# Nanobody swaps against a DUF5082 domain-containing protein

Target, a DUF5082 domain-containing protein from Bacillota: MTEKEYIIHQLYNDISNLENQLRDNHEKIARLKKAESGISNELSELVDHKPLVFDPELTSYTWQGKYAEMFLDIRNGINYAYTGIIQQTEDLLNDISRKISELEAMNTSISNTISSKRSQLAHLKA

Starting nanobody, numbered sequentially along the chain: QVQLQESGGGLVQAGGSLRLSCAASGGTSSIKIMGWFRQAPGKEREFVAASLWNTGGAYYADSVRGRFTISRDNAKNTVYLEMNSLKPEDTAVYYCAALERYSLRNSRPSSYDFWGQGTQVTVSS

In silico complex, binder last:
Amino acid sequence: MTEKEYIIHQLYNDISNLENQLRDNHEKIARLKKAESGISNELSELVDHKPLVFDPELTSYTWQGKYAEMFLDIRNGINYAYTGIIQQTEDLLNDISRKISELEAMNTSISNTISSKRSQLAHLKA
Amino acid sequence: QVQLQESGGGLVQAGGSLRLSCAASGGTSSIKIMGWFRQAPGKEREFVAASLWNTGGAYYADSVRGRFTISRDNAKNTVYLEMNSLKPEDTAVYYCAALERYSLRNSRPSSYDFWGQGTQVTVSS
Repeated sequence: MTEKEYIIHQLYNDISNLENQLRDNHEKIARLKKAESGISNELSELVDHKPLVFDPELTSYTWQGKYAEMFLDIRNGINYAYTGIIQQTEDLLNDISRKISELEAMNTSISNTISSKRSQLAHLKA
Repeated sequence: QVQLQESGGGLVQAGGSLRLSCAASGGTSSIKIMGWFRQAPGKEREFVAASLWNTGGAYYADSVRGRFTISRDNAKNTVYLEMNSLKPEDTAVYYCAALERYSLRNSRPSSYDFWGQGTQVTVSS
């Protein structure tokens, strides 16, 4: 195998591997975008079905006694749990969005490298 | 950077309708939420509506629920506010805003990363 033939062979292998990586990343991006949309819909549903535990407004003018205090404690506990779920959902969505951006940036770099290697291949075969 | 441009403001009589537009440009792929706010003279900027960019899920202030509709056209990178049954108290400068992350604190002006210059809506008796 001549030196030129070896370099051409390596360029074909490099391009093939990069094209596989590009394809795999596109599939990951597609799945992540689908998850992003699905979870975004769930976040909307959580807001639309926000519990009415704060209605009517419980104040010192509307509530008295130990049963009012017990209701406020239960309502505060429920609100804390809902806030936690919402925060975890927001965090997951923002993590998914960040991963998509990372994969898109990686694919831009991979595409540029493929173009460079195809140009090099064309020059060697001319 | 994201740039926002409102349009569609004007003078309208009470009971009338108006449609505001907000066109987004410059790196719009990062936008997760678009919001509408309004500010009357001498008052603080107040939440009107917000929409998830990817699904169209919408949030409304109680004062406009049932009268205003937020919608989007992702092909045009534009969000709309359809305002019906307008009242004199709806008179304000309306601002479009964009948020580059998901948040349920989307009714707070301090959450938003980019703002338009505003469009005047005046509702006469």

All structures and binding effects here are model predictions, and experiments might show otherwise.

## Leu52 to Tyr, Leu99 to Lys, Arg105 to Phe

The predicted verdict on Leu52 to Tyr, Leu99 to Lys and Arg105 to Phe was reduced binding. In the starting nanobody, Leu52 in CDR2 rested against the target's Ser40. In CDR3, Arg105 grazed the target's Gln87 and Leu99 made no lasting contact. The candidate could not be placed reliably, leaving the cause unclear, and the starting design remained the current lead.

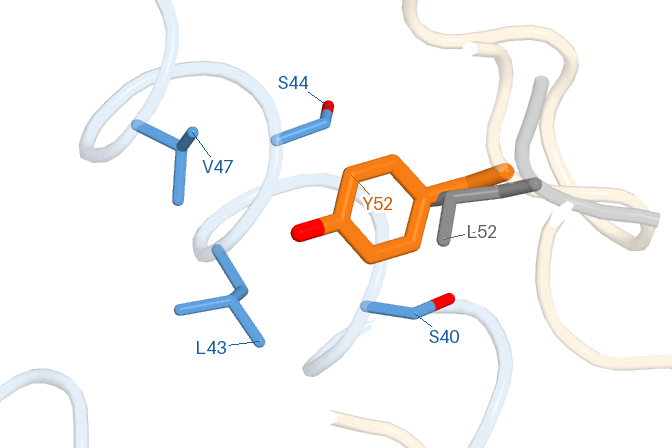
Leu52 to Tyr near the target's Ser40, Leu43, Ser44 and Val47, with the old side chain gray, the new one orange and target residues blue. Here and below, any dashes link polar atoms that lie close in one sampled model; the text counts only contacts that most of the models share.

## Arg101 to Ile

For Arg101 to Ile, predicted binding was steady. Both side chains only brushed the target's Asn94, suggesting that this CDR3 charge contributed little. The binder's Leu104 gained packing against the target's Glu90, but the swap was not kept.

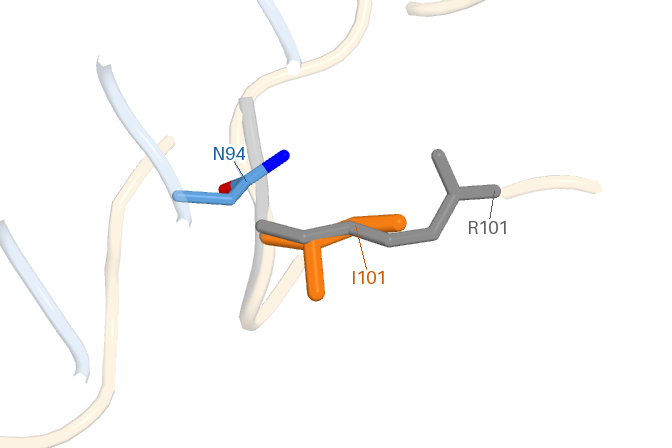
Arg101 to Ile beside the target's Asn94.

## Leu52 to Tyr, Thr55 to Gly, Arg101 to Ile

Combining Leu52 to Tyr, Thr55 to Gly and Arg101 to Ile seemed to help predicted binding greatly. Where leucine had met the target's Ser40, Tyr52 lay against Leu43 and Val47 and hydrogen-bonded to Glu90. Tyrosine suits such a mixed patch, offering a ring for nonpolar neighbors and a hydroxyl for the carboxylate. Position 55 traded threonine's packing against the target's Ser37, Ser40 and Asn41 for a backbone hydrogen bond to Ser44. Ile101 still only skimmed the target's Asn94.

The nanobody also settled differently: its Ala58 backbone bonded to the target's Asp48, while its Asn54 lost a bond to Ser40. Since Ile101 alone had been neutral, the CDR2 pair probably drove the gain, perhaps with glycine making room for the new fit. All three swaps entered the current lead.

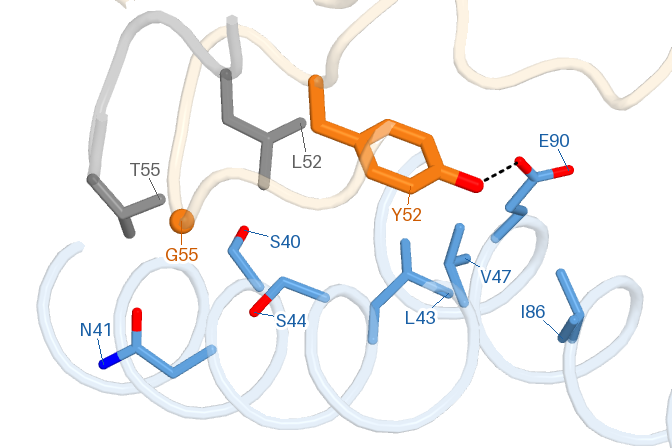
Leu52 to Tyr and Thr55 to Gly among the target's Ser40, Leu43, Ser44, Val47 and Glu90.

## Asn54 to Thr, Tyr102 to Arg, Leu104 to Arg

With Asn54 to Thr, Tyr102 to Arg and Leu104 to Arg, the predicted call was sharply reduced binding. Position 54 stayed peripheral. Both CDR3 arginines formed salt bridges with the target's Glu90 and kept much of the earlier packing. However, the binder's Tyr52 lost the target's Leu43 and Val47, and its Ala58 lost the bond to Asp48. The added charge pairs apparently could not make up for a loosened CDR2.

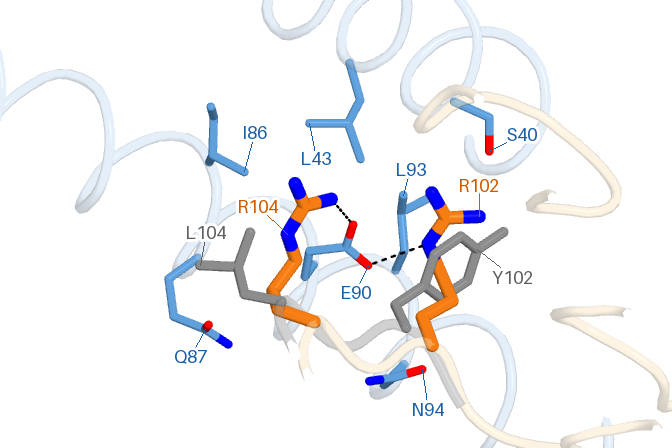
Tyr102 to Arg and Leu104 to Arg near the target's Ile86, Glu90, Leu93 and Asn94.

## Asn54 to His, Gly55 to Ala, Tyr102 to Ile

The computed verdict on Asn54 to His, Gly55 to Ala and Tyr102 to Ile was greatly reduced binding. Asn54 had been marginal, but Gly55 had bonded to the target's Ser44, and Tyr102 had covered its Glu90, Leu93 and Asn94. No dependable complex emerged. Losing the ring or restricting the glycine's backbone could each have contributed.

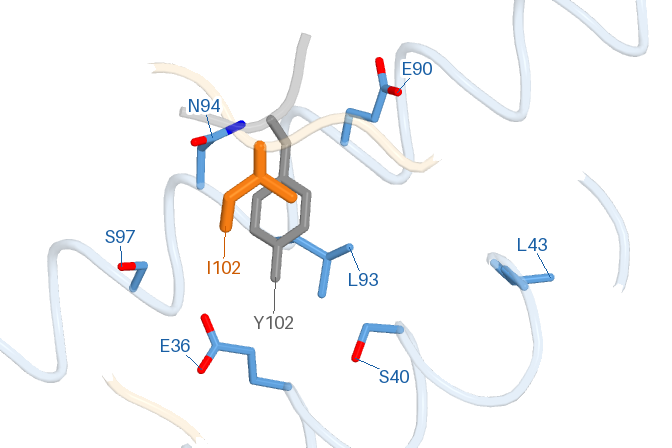
Tyr102 to Ile near the target's Glu36, Glu90, Leu93 and Asn94.

## Tyr52 to Phe, Gly55 to Thr, Ile101 to Phe

For Tyr52 to Phe, Gly55 to Thr and Ile101 to Phe, predicted binding was far lower. Phe52 lacked the hydroxyl that had reached the target's Glu90, Thr55 restored a branched side chain where glycine had approached its Ser44, and Phe101 enlarged a peripheral residue. With the candidate's placement uncertain, these effects could not be separated.

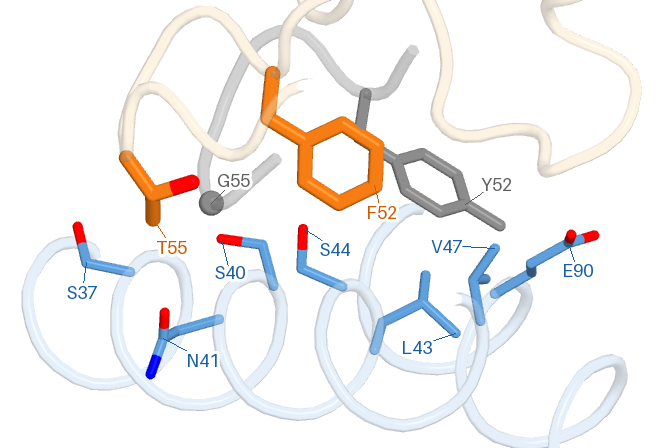
Tyr52 to Phe and Gly55 to Thr near the target's Ser40, Leu43, Ser44 and Glu90.

## Leu99 to Lys

The Leu99 to Lys swap seemed to help predicted binding. Neither residue held a stable contact with the target, so the effect was probably indirect, perhaps through CDR3 shape or overall charge. The binder's Tyr52 gained packing with the target's Ser44, its Gly57 a backbone bond to Asp48, and its Tyr102 packing with Glu36. Meanwhile, the binder's Tyr52 and Tyr59 left the target's Val47, and its Leu104 left Ile86. Lys99 joined the current lead.

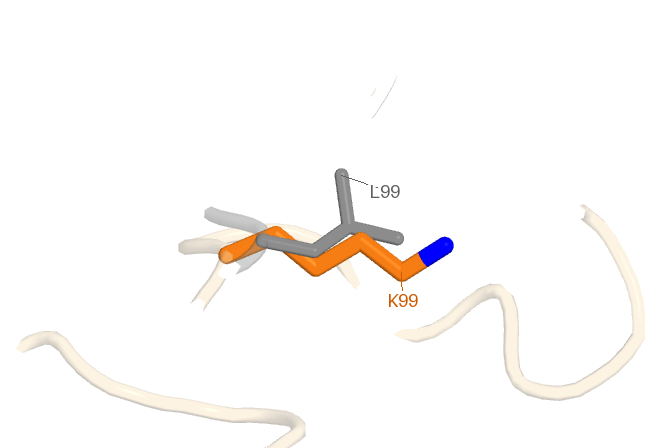
Leu99 to Lys, with no target residue close enough to be drawn.

## Tyr102 to Glu, Ser103 to Arg, Arg105 to Ser

For Tyr102 to Glu, Ser103 to Arg and Arg105 to Ser, the predicted call was much weaker binding. Tyr102 had hydrogen-bonded to the target's Glu36 and lain against its Glu90, so a glutamate there may have been repelled by both. Ser103 had only grazed the target's Glu90, while Arg105 had bonded to its Thr83. No trustworthy arrangement was found to check this explanation.

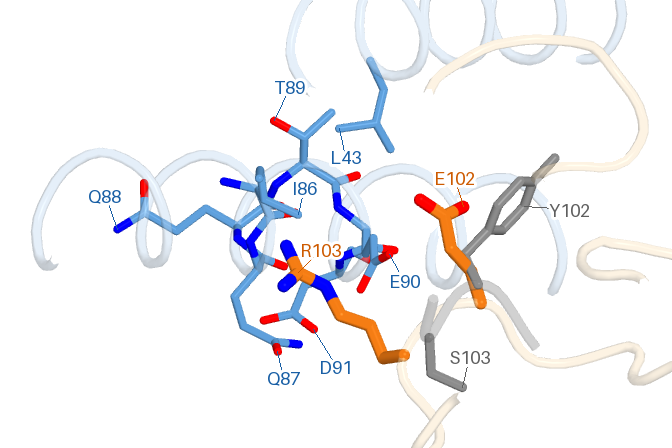
Tyr102 to Glu and Ser103 to Arg, laid onto the earlier design's pose, near the target's Ile86, Gln87 and Glu90.

## Ala58 to Ile

The predicted verdict on Ala58 to Ile was essentially unchanged binding. Both residues bonded to the target's Asp48 through the backbone, which probably explains why a larger side chain mattered little. The current lead kept alanine.

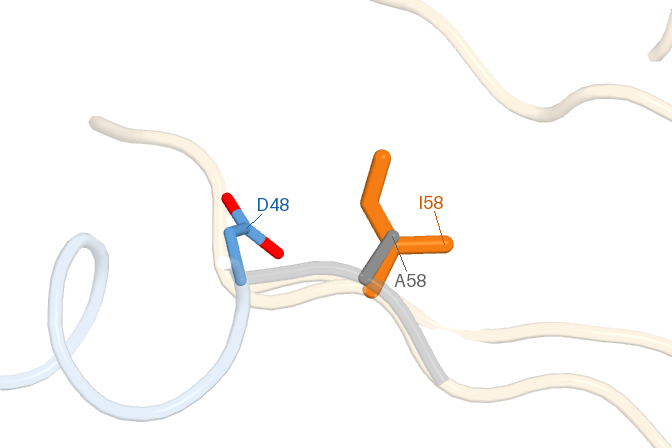
Ala58 to Ile beside the target's Asp48.

## Asn54 to Leu, Gly57 to Ser, Tyr102 to Met

For Asn54 to Leu, Gly57 to Ser and Tyr102 to Met, modelled binding was much lower. Leu54 remained peripheral, and Ser57 bonded to the target's Asp48 and Ser44 backbone. Met102 kept packing with the target's Glu90 and Leu93 but, lacking tyrosine's ring and hydroxyl, lost Glu36. The binder's Ala58 also lost its bond to the target's Asp48, and its Arg105 came near the target's similarly charged Lys50. These costs apparently outweighed the serine's contacts.

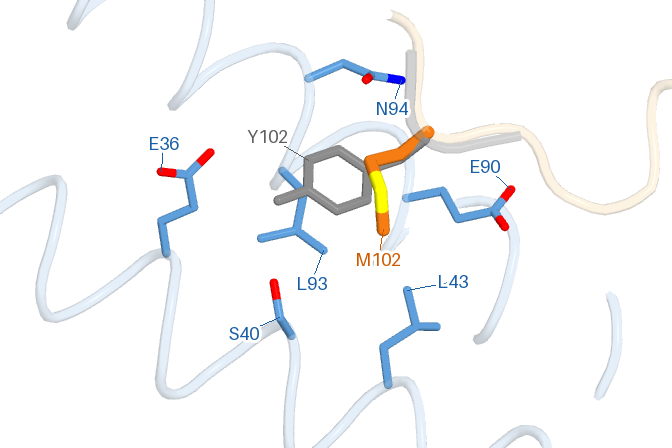
Tyr102 to Met near the target's Glu36, Glu90, Leu93 and Asn94.

## Gly57 to Tyr

The Gly57 to Tyr swap seemed to hurt predicted binding. The new ring lay against the target's Val47 and Pro51, but the backbone bonds from binder positions 57 and 58 to its Asp48 both disappeared. Packing by the binder's Tyr52 and Tyr102 also thinned. The bulk probably kept CDR2 from approaching closely, so the current lead retained glycine.

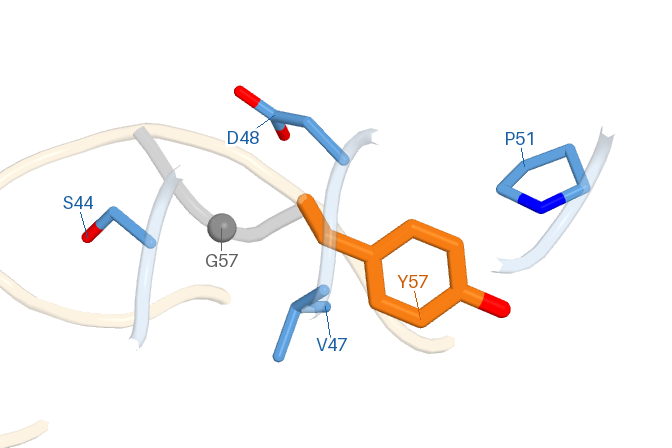
Gly57 to Tyr near the target's Val47, Asp48 and Pro51.

## Gly55 to Ala, Gly56 to Ser, Tyr102 to Lys

With Gly55 to Ala, Gly56 to Ser and Tyr102 to Lys, the predicted call was a steep fall in binding. In the current lead, Gly55 no longer held a stable contact and Gly56 only skimmed the target's Ser44 and Asp48, though glycines can matter for loop shape alone. Lysine matched the nearby target glutamates in charge but lacked Tyr102's flat surface. The complex was too uncertain to assign a cause.

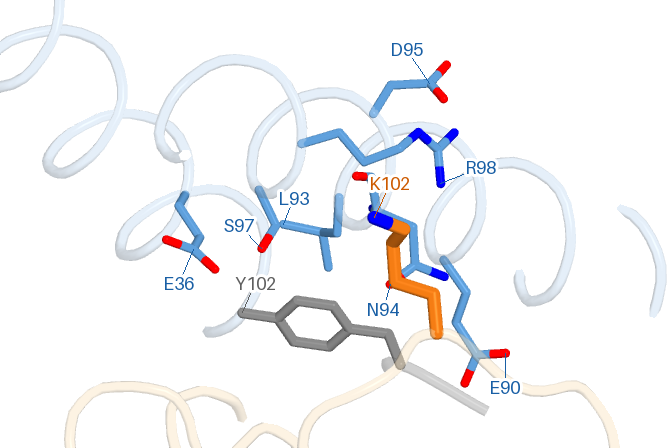
Tyr102 to Lys, laid onto the earlier design's pose, near the target's Glu36, Glu90, Leu93 and Asn94.

## Gly56 to Tyr, Ile101 to Leu, Tyr102 to Lys

The computed verdict on Gly56 to Tyr, Ile101 to Leu and Tyr102 to Lys was strongly reduced binding. Leu101 was a conservative swap at the edge of the site. Tyr56 may have crowded the loop near the target's Ser44 and Asp48, while Lys102 again removed the ring that had covered its Leu93. The candidate had no reliable placement, so both explanations remained tentative.

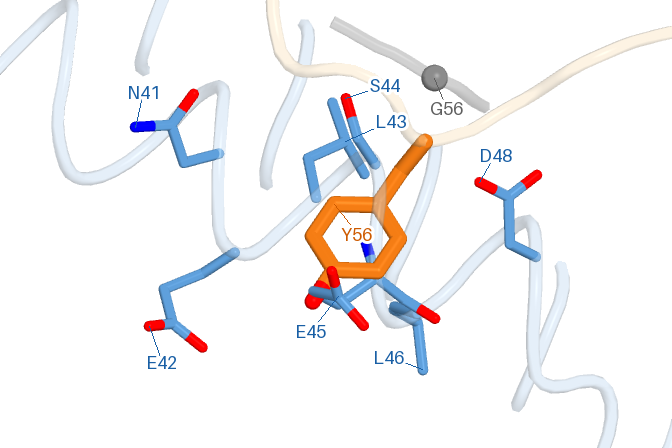
Gly56 to Tyr, laid onto the earlier design's pose, near the target's Ser44, Glu45 and Asp48.

## Tyr52 to Ser

For Tyr52 to Ser, predicted binding was far lower. Tyrosine had spanned the target's Leu43, Ser44 and Glu90, whereas the short serine only hydrogen-bonded to its Ser40. The binder's Lys32 also lost a salt bridge to the target's Glu36, and its Gly57 lost the bond to Asp48. This lone swap suggested that a hydroxyl was not enough without the ring's reach and surface.

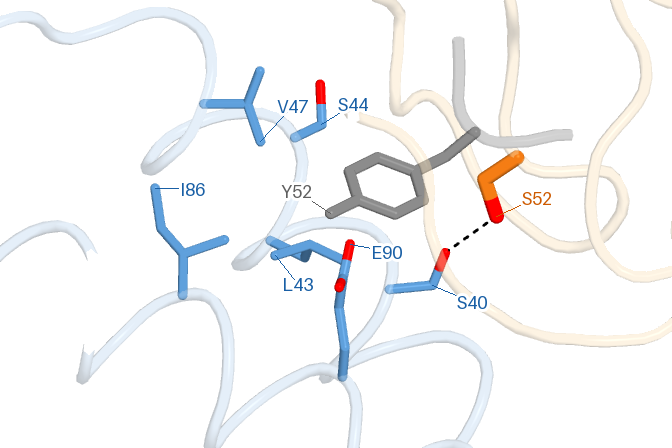
Tyr52 to Ser among the target's Ser40, Leu43, Ser44 and Glu90.

## Gly55 to Ile, Gly56 to Arg, Leu104 to Trp

Together, Gly55 to Ile, Gly56 to Arg and Leu104 to Trp seemed to hurt predicted binding severely. Ile55 reached the target's Ser40, and Arg56 formed salt bridges with its Glu45 and Asp48. Trp104 kept the backbone bond to the target's Glu90 but lay against Thr83, where leucine had met Val47. Meanwhile, the binder's Tyr52 lost packing with the target's Ser44 and Glu90, and the Lys32 salt bridge broke. The larger residues may have gained their contacts by displacing more valuable ones.

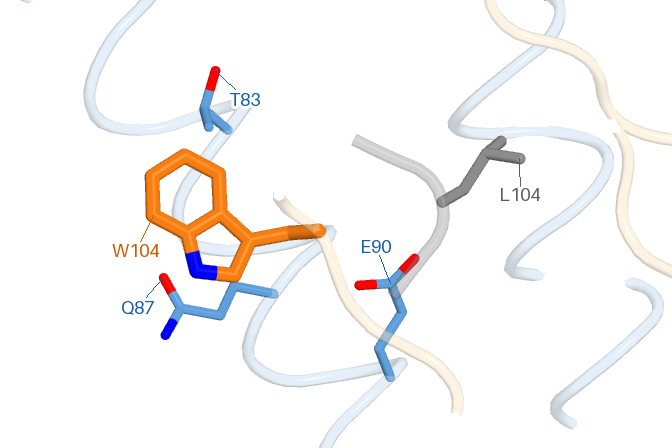
Leu104 to Trp, with the old binder laid onto the new pose, near the target's Thr83, Gln87 and Glu90.

## Tyr52 to Leu, Ile101 to Arg, Ser107 to Thr

For Tyr52 to Leu, Ile101 to Arg and Ser107 to Thr, the predicted call was weaker binding. Leu52 still rested against the target's Leu43 and Ser44 but no longer reached Glu90. Arg101 sat near the target's Arg98, a possible repulsion, and CDR3 position 107 stayed out of steady contact. Retained nonpolar packing may explain why the loss was milder than with Ser52, though the accompanying swaps blurred that comparison.

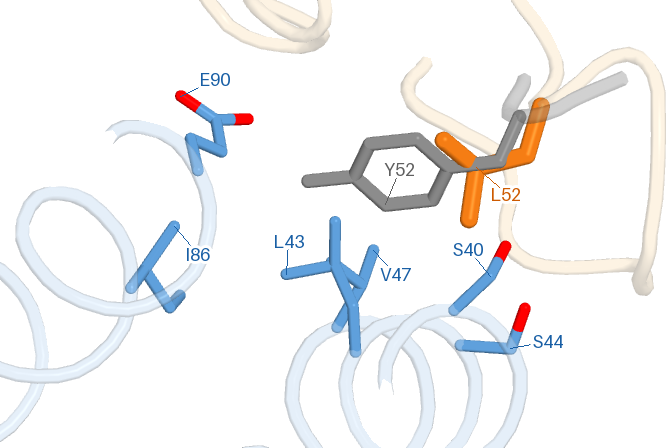
Tyr52 to Leu near the target's Leu43, Ser44 and Glu90.

## Arg105 to Lys

The predicted verdict on Arg105 to Lys was about the same binding. Lysine kept the positive charge but only brushed the target's Thr83, to which arginine had hydrogen-bonded. That bond apparently contributed little, and the current lead kept arginine.

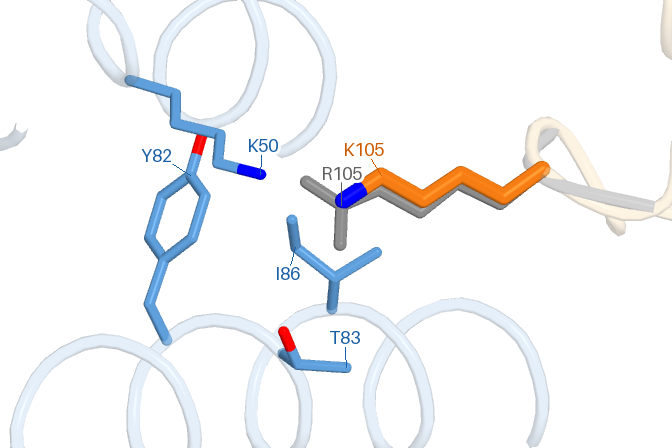
Arg105 to Lys near the target's Lys50, Thr83 and Ile86.

## Ala58 to Phe

For Ala58 to Phe, predicted binding held steady. Phenylalanine preserved the backbone bond to the target's Asp48 and added packing against it. As with isoleucine, the backbone seemed to be what counted, and the swap was not kept.

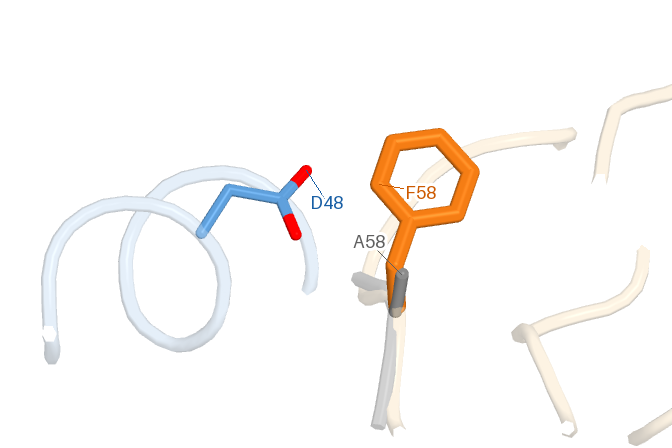
Ala58 to Phe beside the target's Asp48.

## What the predictions favor at this target

The best design carried Leu52 to Tyr, Thr55 to Gly, Leu99 to Lys and Arg101 to Ile. It had a confidently modelled interface and far better predicted binding than the start.

Final nanobody: QVQLQESGGGLVQAGGSLRLSCAASGGTSSIKIMGWFRQAPGKEREFVAASYWNGGGAYYADSVRGRFTISRDNAKNTVYLEMNSLKPEDTAVYYCAAKEIYSLRNSRPSSYDFWGQGTQVTVSS

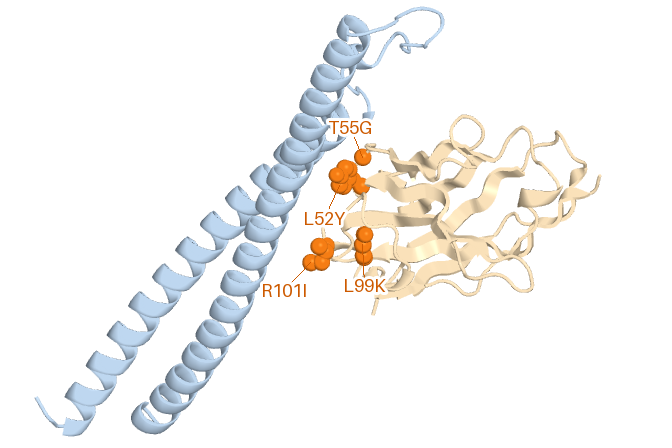
The whole final complex, with the target pale blue, the binder pale orange and side chains that differ from the start as orange spheres.

The predictions favor two binder tyrosines on this helical surface, each combining broad packing with a hydrogen bond to a glutamate. Tyr52 covered the target's Leu43 and Ser44 and bonded to Glu90. Tyr102 covered the target's Glu90, Leu93 and Asn94 and bonded to Glu36. Every candidate replacing either fared worse, although only position 52 was tested alone.

Around them, the favored binder has Lys32 paired with the target's Glu36, Leu104 against its Val47 with a backbone bond to Glu90, and backbone bonds from positions 57 and 58 to its Asp48. Glycines at binder positions 55 to 57 appear to suit that close approach, with direct evidence only at 57. Lysine is preferred over leucine at 99, apparently indirectly, while positions 58, 101 and 105 tolerated the single swaps tried.

The predictions argue against shrinking either tyrosine, adding bulk to the CDR2 glycines, or pursuing new salt bridges at the expense of tyrosine packing and the backbone bonds to the target's Asp48.